# Two helices on a zinc ribbon: learning an interface one mutation at a time

The target is a zinc ribbon domain-containing protein from Eubacteriales. Zinc ribbons are small folds that typically use cysteines to hold a zinc ion.

Target sequence: MFEKLHSTSQYKIVEETANGRRYCFYCDVSKTAVFTTGPVCADSPETELLLAWGQARSYFNGCSECGRWIRDEAYNIDEMKCIECAPNKIIPRFCTDCGSPLESGTDRCPRCGRQPGNRVAAG

The binder is a 69-residue minibinder that meets the target with its first and third helices.

Starting design: PFTRREKEFALEILKFKVEGEPELERFVEEAEEFVEAEFEEDPELVRRLLRRLMRELIIWRRRFRRAAQ

On helix 1, the binder's Phe9 sits among the target's Leu5, Gly62, Cys63, Ser64 and Met80, with Ala10 and Ile13 also against Met80. Further along, Lys17 hydrogen-bonds to the backbone of Ser58 and Phe60 and to Asn61, and pairs with the acidic Asp72. Just past the helix, Glu19 pairs with the target's Arg57.

Helix 3 is rich in arginine. Arg51 and Arg55 pair with the target's Asp78, Arg62 and Arg66 with Glu73, and Arg65 reaches Ser58 and Tyr59. Between them, Met54 and Ile58 rest on Ile77.

Each step below tries one or two mutations on the template, meaning the best design so far. Structures and outcomes alike are computed, not measured: "better binding" here is a model's forecast, and nobody knows whether any of these designs really binds.

## 1. Arg65Ile and Gln69Tyr

What happens to binding of the target when the binder carries Arg65Ile and Gln69Tyr? Binding probably deteriorates, so the template stays as it was.

Arg65, on helix 3, hydrogen-bonds to the target's Ser58 and lies against Tyr59. Gln69, at the chain's end, has no lasting contact. The variant's own placement is too uncertain to read new contacts from. Isoleucine's side chain cannot hydrogen-bond, which may be part of the loss, though the two mutations are not separated.

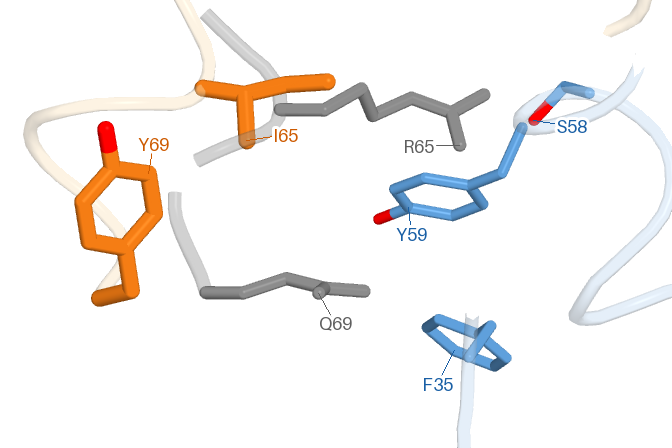
Arg65Ile and Gln69Tyr laid onto the earlier design's pose, with the old side chains in gray, the new ones in orange and the target's Phe35, Ser58 and Tyr59 in blue. Dashes in these pictures mark polar contacts in a single prediction; the text goes by what most predictions agree on, which may be fewer bonds.

## 2. Glu6Tyr and Arg62Met

We are deciding which designs to keep: should the variant with Glu6Tyr and Arg62Met bind the target worse than the template? Yes, it is predicted to be worse, and the template is unchanged.

Glu6, on helix 1, has no steady contact to lose. Arg62, on helix 3, forms a salt bridge with the target's Glu73. The model gives no dependable view of the replacements, but methionine carries no charge and cannot keep that pairing, a plausible contributor to the decline.

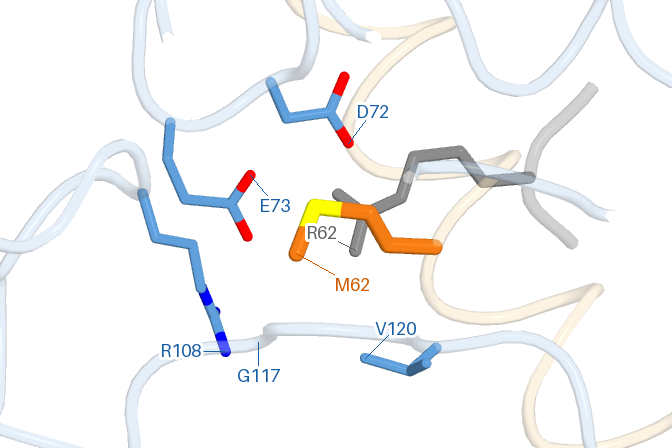
Arg62Met beside the target's acidic Asp72 and Glu73.

## 3. Arg51Tyr and Arg65Phe

True or false: Arg51Tyr together with Arg65Phe would cost the binder some of its binding to the target. True, by prediction; binding is lost and neither mutation is kept.

Both positions are on helix 3. Arg51 lies against the target's Asp78 and pairs with its charge, while Arg65 contacts Ser58 and Tyr59. Where the new aromatic rings settle is unclear. Phenylalanine cannot replace Arg65's hydrogen bond, which may matter, but the step cannot say which mutation does the harm.

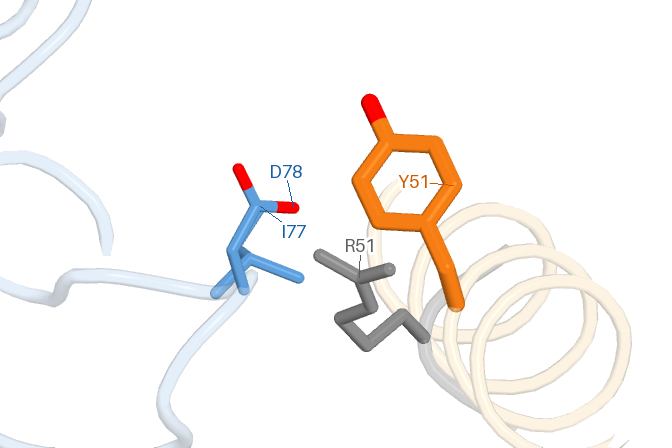
Arg51Tyr laid onto the earlier design's pose, near the target's Ile77 and Asp78.

## 4. Arg65Leu

Does Arg65Leu, on its own, favor or disfavor binding to the target? It is predicted to disfavor it, so arginine stays.

This is a cleaner test of position 65. Arg65 offers both a hydrogen bond to the target's Ser58 and contact with Tyr59. Leucine could still supply a greasy surface, but not the hydrogen bond. That is a reasonable inference for the loss, although the variant's pose is too unsure to confirm it.

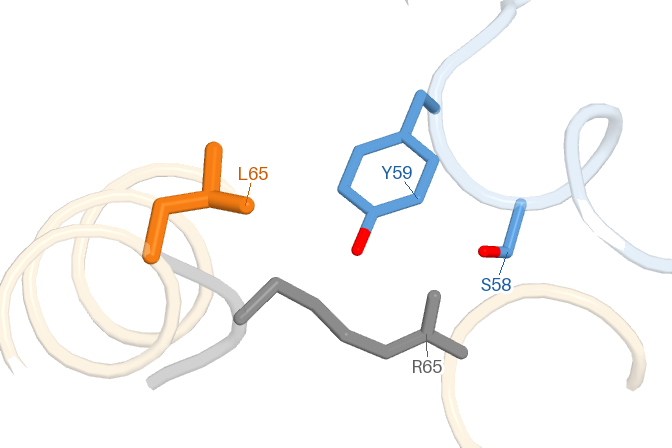
Arg65Leu next to the target's Ser58 and Tyr59.

## 5. Lys17Thr and Arg51His

Is the variant with Lys17Thr and Arg51His likely to gain or lose affinity for the target? It is likely to lose affinity, according to the model, and the template carries on unaltered.

Lys17, on helix 1, is among the busiest residues in the interface: it hydrogen-bonds to the backbone of the target's Ser58 and Phe60 and to Asn61, and pairs with Asp72. Arg51 pairs with Asp78. The new contacts cannot be read with confidence. Threonine is shorter than lysine and uncharged, so it probably cannot cover the same set of partners.

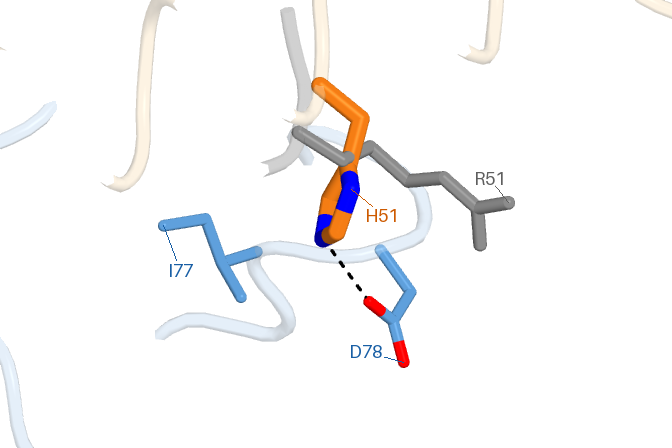
Arg51His facing the target's Ile77 and Asp78.

## 6. Arg5Glu and Arg55Leu

What happens to binding when Arg5Glu and Arg55Leu are introduced together? Binding probably deteriorates, and both are left behind.

Arg5, near the start of helix 1, only grazes the target's Met1. Arg55, on helix 3, rests on Ile77 and pairs with Asp78. Leucine gives up that charge pairing, while glutamate reverses the charge at position 5. With no reliable pose for the variant, the contacts don't show which change matters.

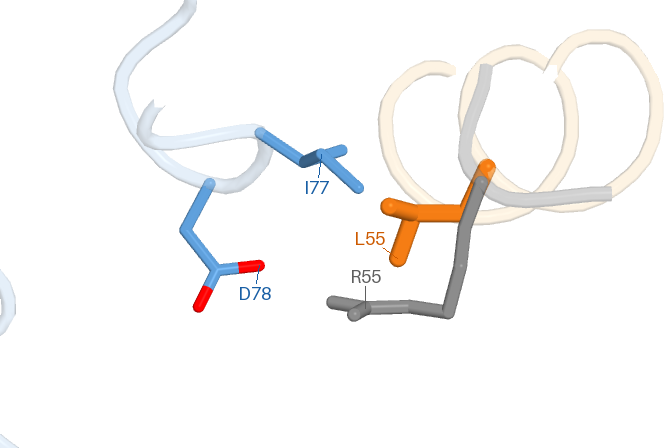
Arg55Leu laid onto the earlier design's pose, by the target's Ile77 and Asp78.

## 7. Met54Leu and Ile58Met

Should the variant carrying Met54Leu and Ile58Met bind the target worse than the template? No, it is predicted to bind about the same, and the template is retained.

Both residues lie on the oily side of helix 3. Leu54 keeps the contact with the target's Ile77 and adds Met80; Met58 keeps Asp72 and Ile77 and adds Tyr75. Swapping one hydrophobic side chain for another of similar size probably changes little, even with the extra contacts.

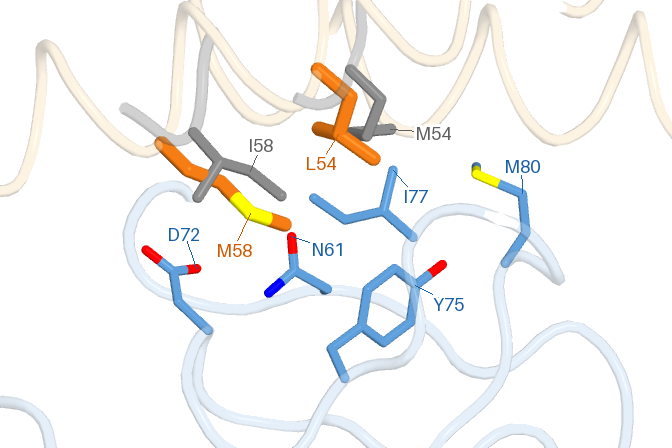
Met54Leu and Ile58Met among the target's Asp72, Tyr75, Ile77 and Met80.

## 8. Ile13Gln

True or false: Ile13Gln would cost the binder some of its binding to the target. False; binding is predicted to improve, and by a large margin. Gln13 joins the template.

Position 13 is on helix 1, where isoleucine sits against the target's Met80. Glutamine keeps that contact and adds a hydrogen bond to the backbone of Gly62. A side chain that is both long and polar can serve an oily neighbor and a polar one together, which probably accounts for some of the gain. Because this mutation was made alone, the improvement belongs to it.

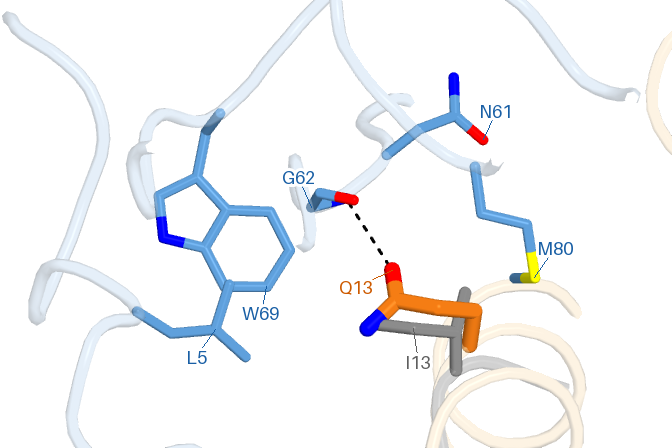
Ile13Gln near the target's Gly62 and Met80.

## 9. Lys17Arg and Glu19Asp

Do Lys17Arg and Glu19Asp, tried together, favor or disfavor binding? The pair is predicted to disfavor it, and the template keeps its lysine and glutamate.

Arg17 still reaches the target's Asn61 and Asp72 but no longer hydrogen-bonds to the backbone of Ser58 and Phe60. Asp19 preserves the salt bridge with Arg57. Elsewhere, the binder's Arg51 and Arg62 pick up contacts with Asp78 and Asp72. The lost backbone contacts are the likeliest clue: matching lysine's charge may not be enough to replace it.

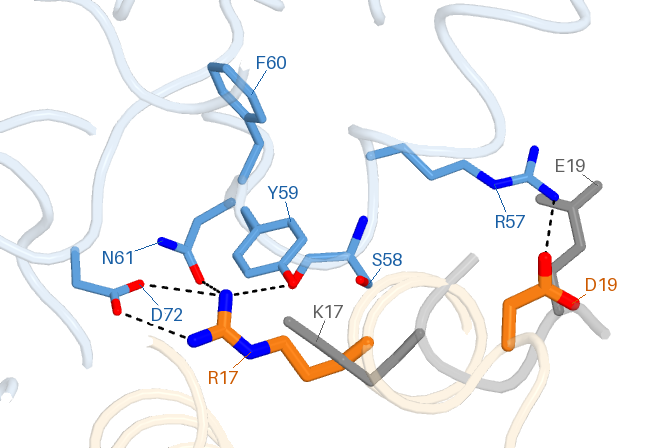
Lys17Arg and Glu19Asp, with the target's Arg57, Ser58, Phe60, Asn61 and Asp72.

## 10. Ile58Asn

Is the Ile58Asn variant likely to gain or lose affinity for the target? Likely neither; the model expects affinity to hold, and isoleucine stays in the template.

On helix 3, Asn58 remains against the target's Asp72 but gives up Ile77, as might be expected when an oily side chain becomes polar. Meanwhile the binder's Arg62 gains a salt bridge with Asp72. That gain may offset the lost hydrophobic contact.

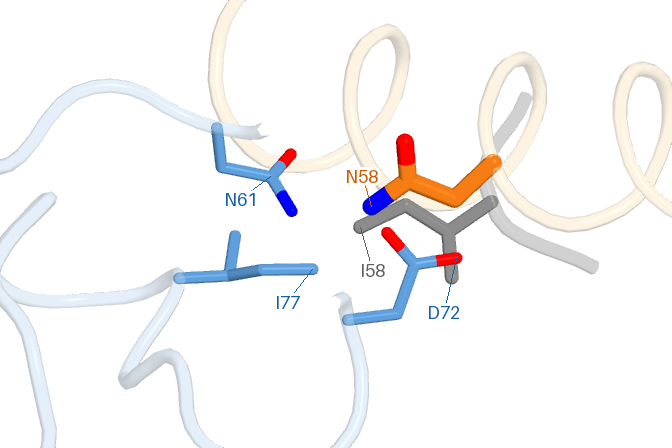
Ile58Asn close to the target's Asp72 and Ile77.

## 11. Phe9Trp and Arg55Glu

What happens to binding of the target when the binder carries Phe9Trp and Arg55Glu? Binding probably deteriorates, and the template is untouched.

Trp9 stays in the helix 1 pocket and even hydrogen-bonds to the backbone of Gly62, though it loses Phe2. On helix 3, Glu55 merely grazes Ile77 and no longer pairs with Asp78. Placing a negative charge near that aspartate is a likely handicap. Still, the mutations came together, so tryptophan isn't cleared of blame.

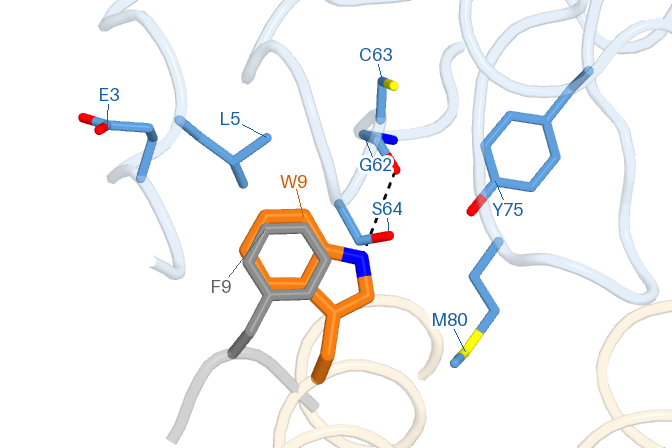
Phe9Trp surrounded by the target's Leu5, Gly62, Cys63, Ser64 and Met80.

## 12. Glu12Asp and Arg55Leu

Would we expect the variant with Glu12Asp and Arg55Leu to bind worse than the template? No, it is predicted to bind better, so Asp12 and Leu55 are both carried forward.

Glu12, on helix 1, had only fleeting contact with the target's Phe2 and Leu5, and Asp12 has none that lasts. Leu55 drops the salt bridge with Asp78 but keeps its place against Ile77. Around them, the binder's Glu6 now meets Met80, Ile58 meets Phe94 and Ile59 meets Gly99. Leucine's oily character suits Ile77, a possible reason for the gain, but the credit remains shared.

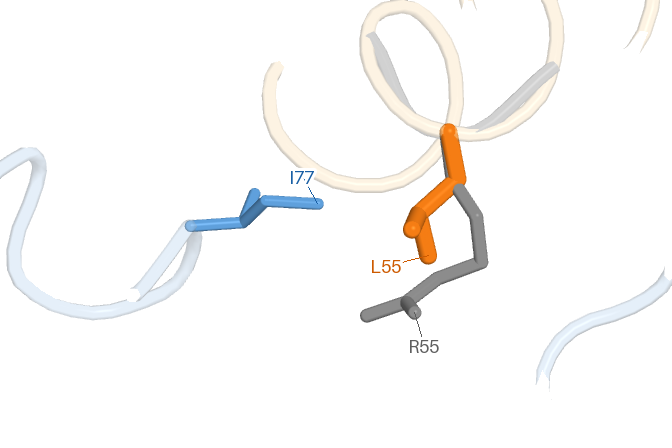
Arg55Leu against the target's Ile77, with the old binder laid onto the new pose.

## 13. Arg51Ile and Phe64Gln

True or false: Arg51Ile with Phe64Gln would cost the binder some of its binding. False; the model predicts a gain, and Ile51 and Gln64 enter the template.

Ile51 still lies against the target's Asp78 without the salt bridge, while the binder's Arg47 now hydrogen-bonds to that residue's backbone. Gln64, also on helix 3, lightly brushes Tyr59, where Phe64 had no steady contact. Lys17 loses its pairing with Asp72. With two salt bridges gone, the listed contacts don't clearly explain the improvement, and neither mutation can claim it alone.

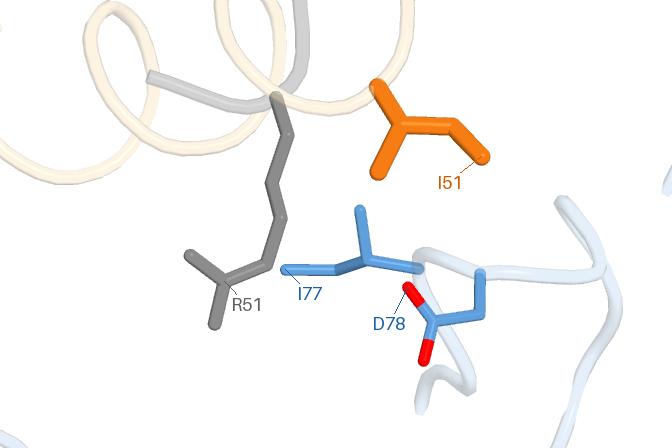
Arg51Ile beside the target's Ile77 and Asp78.

## 14. Glu6Gln and Phe16Ile

Do Glu6Gln and Phe16Ile favor or disfavor binding to the target? Neither, by prediction; binding stays about level and the template stands.

Gln6 keeps the contact with the target's Met80 and adds Phe2. Ile16, also on helix 1, holds on to both Arg57 and Trp69, the same neighbors phenylalanine had. Isoleucine is smaller and not aromatic, but it is still hydrophobic, and that may be enough here.

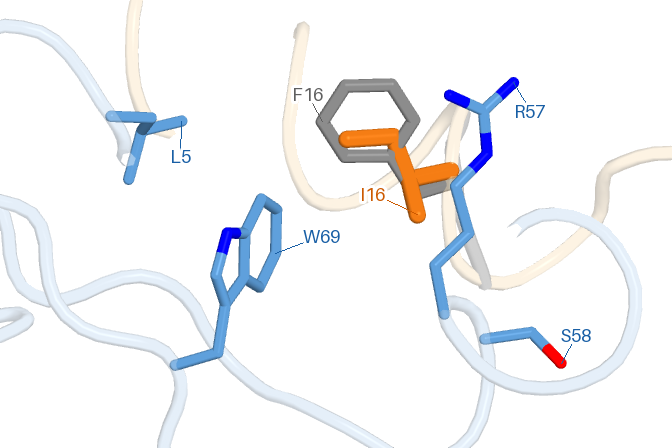
Phe16Ile near the target's Arg57 and Trp69.

## 15. Ala10Leu and Ile58Met

Is the variant with Ala10Leu and Ile58Met likely to gain or lose affinity? It is likely to lose affinity, the model suggests, and neither mutation is adopted.

Leu10 touches the target's Met80, just as the smaller alanine did. Met58 gains Tyr75 but loses Phe94, while Lys17 recovers its salt bridge with Asp72. Leucine's added bulk on helix 1 may be unwelcome, or the lost Phe94 contact may matter; the pair leaves both possibilities open.

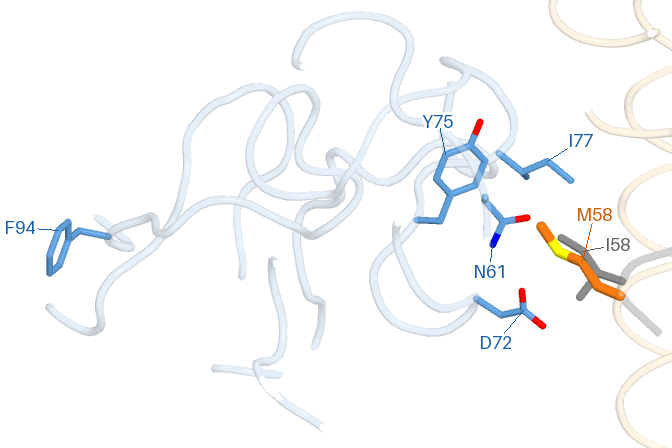
Ile58Met among the target's Asp72, Tyr75, Ile77 and Phe94.

## 16. Pro1Gln and Arg65Leu

What happens to binding when Pro1Gln is combined with Arg65Leu? Binding probably stays level, and the template keeps proline and arginine.

Position 1 has no steady contact either way. In this template Arg65 hydrogen-bonds to the backbone of the target's Val34 and rests on Tyr59. Leu65 loses the hydrogen bond, keeps Tyr59 and adds Phe35. Trading a polar contact for a hydrophobic one may roughly balance out here, although the same leucine was predicted to hurt the starting design.

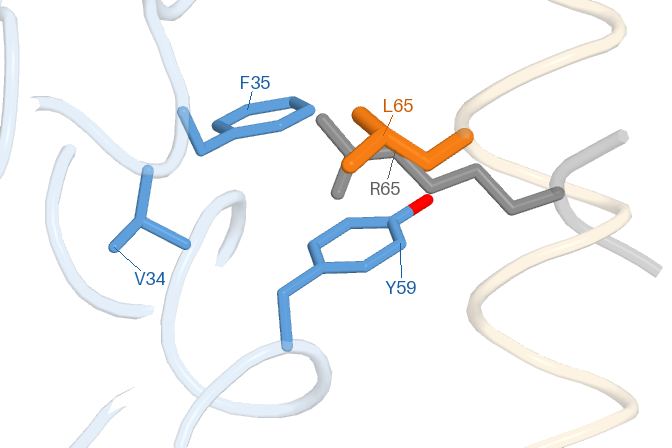
Arg65Leu against the target's Val34, Phe35 and Tyr59.

## 17. Ile58Thr and Arg62Val

Should the variant with Ile58Thr and Arg62Val bind the target worse than the template? Yes, worse by prediction, so both original residues remain.

Thr58 retains Asp72 and Phe94 but loses Ile77. Val62 gives up salt bridges with Asp72 and Glu73, settling instead against Cys98 and Gly99. Nearby, the binder's Arg66 loses hydrogen bonds to the backbone of Thr96 and Asp97. An uncharged valine facing two acidic residues is a probable weakness, though threonine may share the blame.

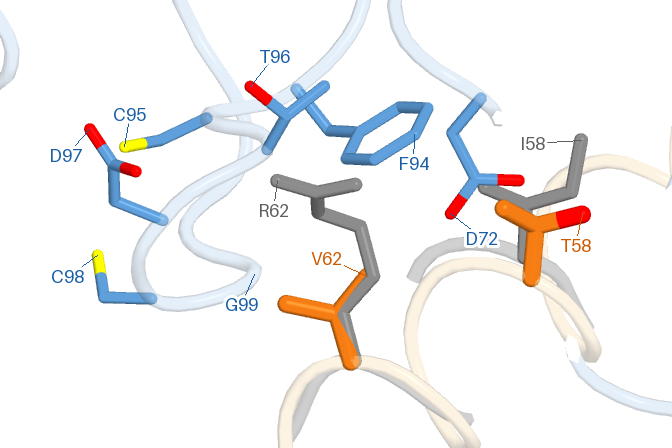
Ile58Thr and Arg62Val near the target's Asp72, Phe94, Cys98 and Gly99.

## 18. Lys17Ile and Gln64Glu

True or false: Lys17Ile plus Gln64Glu would cost the binder some of its binding to the target. True, binding is predicted to fall, and the template does not change.

Lysine's hydrogen bonds to Asn61 and to the backbone of Ser58 and Phe60 all vanish, and Ile17 finds no lasting contact. Glu64 loses even the light touch on Tyr59. The binder's Gln13 also lets go of the Gly62 backbone. Isoleucine cannot hydrogen-bond through its side chain, so position 17 is the likelier source of trouble, though not a proven one.

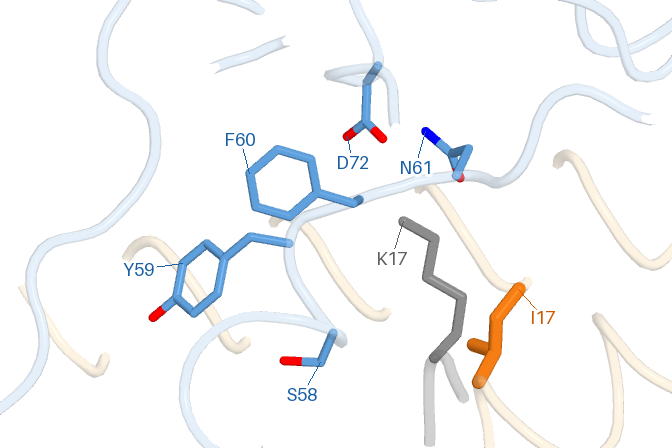
Lys17Ile facing the target's Ser58, Phe60, Asn61 and Asp72.

## 19. Arg63Lys

Does Arg63Lys favor or disfavor binding to the target? It does neither, by prediction, and arginine is kept.

On helix 3, Arg63 lies against the target's Cys98 and hydrogen-bonds to Ser100, but sits near the like-charged Arg111. Lysine loses the first two contacts and keeps the unfavorable neighbor. Since binding is expected to hold, those contacts probably contribute little overall.

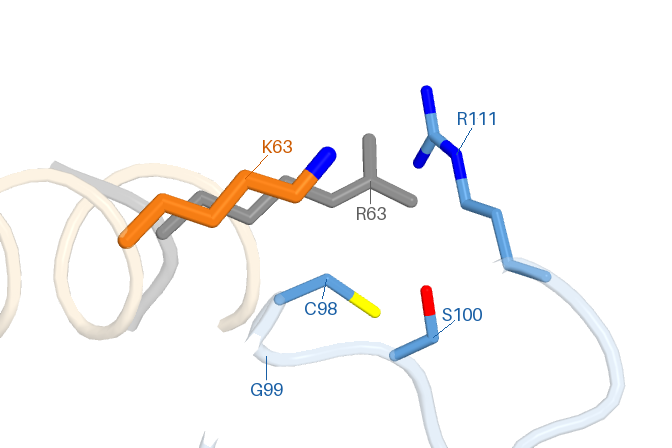
Arg63Lys near the target's Cys98, Ser100 and Arg111.

## The best design, and what this target wants

The overall best is the template from step 13. It carries Glu12Asp, Ile13Gln, Arg51Ile, Arg55Leu and Phe64Gln, and is predicted to bind far better than the starting design.

Final design: PFTRREKEFALDQLKFKVEGEPELERFVEEAEEFVEAEFEEDPELVRRLLIRLMLELIIWRRRQRRAAQ

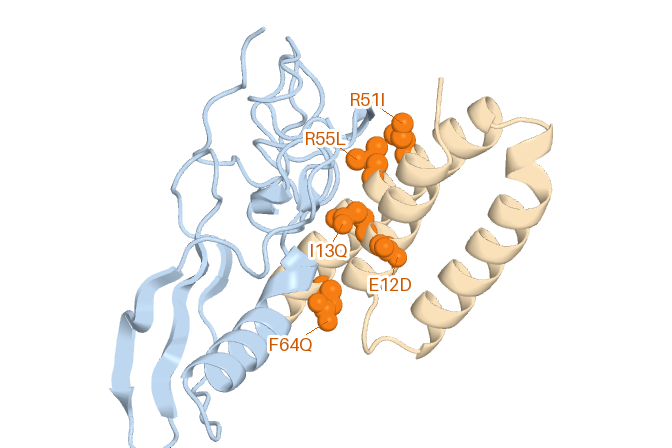
The whole final complex, with the target in pale blue, the binder in pale orange and the side chains that differ from the start as orange spheres.

On helix 1, the predictions favor a long, polar side chain at position 13, where glutamine can meet both Met80 and the Gly62 backbone. This is the clearest lesson, because the mutation was tested alone. Lysine looks best at position 17: threonine, arginine and isoleucine all appeared in weaker variants, though always with a partner mutation. Phe9 fills the pocket around Leu5 and Met80, and tryptophan offered no demonstrated advantage. Position 16 seems to need a hydrophobic side chain, not necessarily an aromatic one. Keep position 10 small as a precaution, since leucine there was only tested in a losing pair.

On helix 3, hydrophobic residues suit the patch around Ile77. Leu55 and Ile51 both belong to improved designs, but tyrosine and histidine at 51 did not help, and Arg55Leu also appeared in a weaker pair. Position 54 accepts leucine or methionine, and 58 is fairly tolerant. Arginine is the safer choice at 62, opposite Asp72 and Glu73. At 65 it mattered in the starting design, but leucine was tolerated later. At 63, lysine does as well as arginine.

What to avoid follows from the same predictions: uncharged residues at 17 or 62, and a negative charge at 55, near Asp78. More broadly, adding contacts did not guarantee a gain, and losing a salt bridge did not guarantee a loss. Where mutations traveled in pairs, testing each one alone would be the natural way to settle the doubt.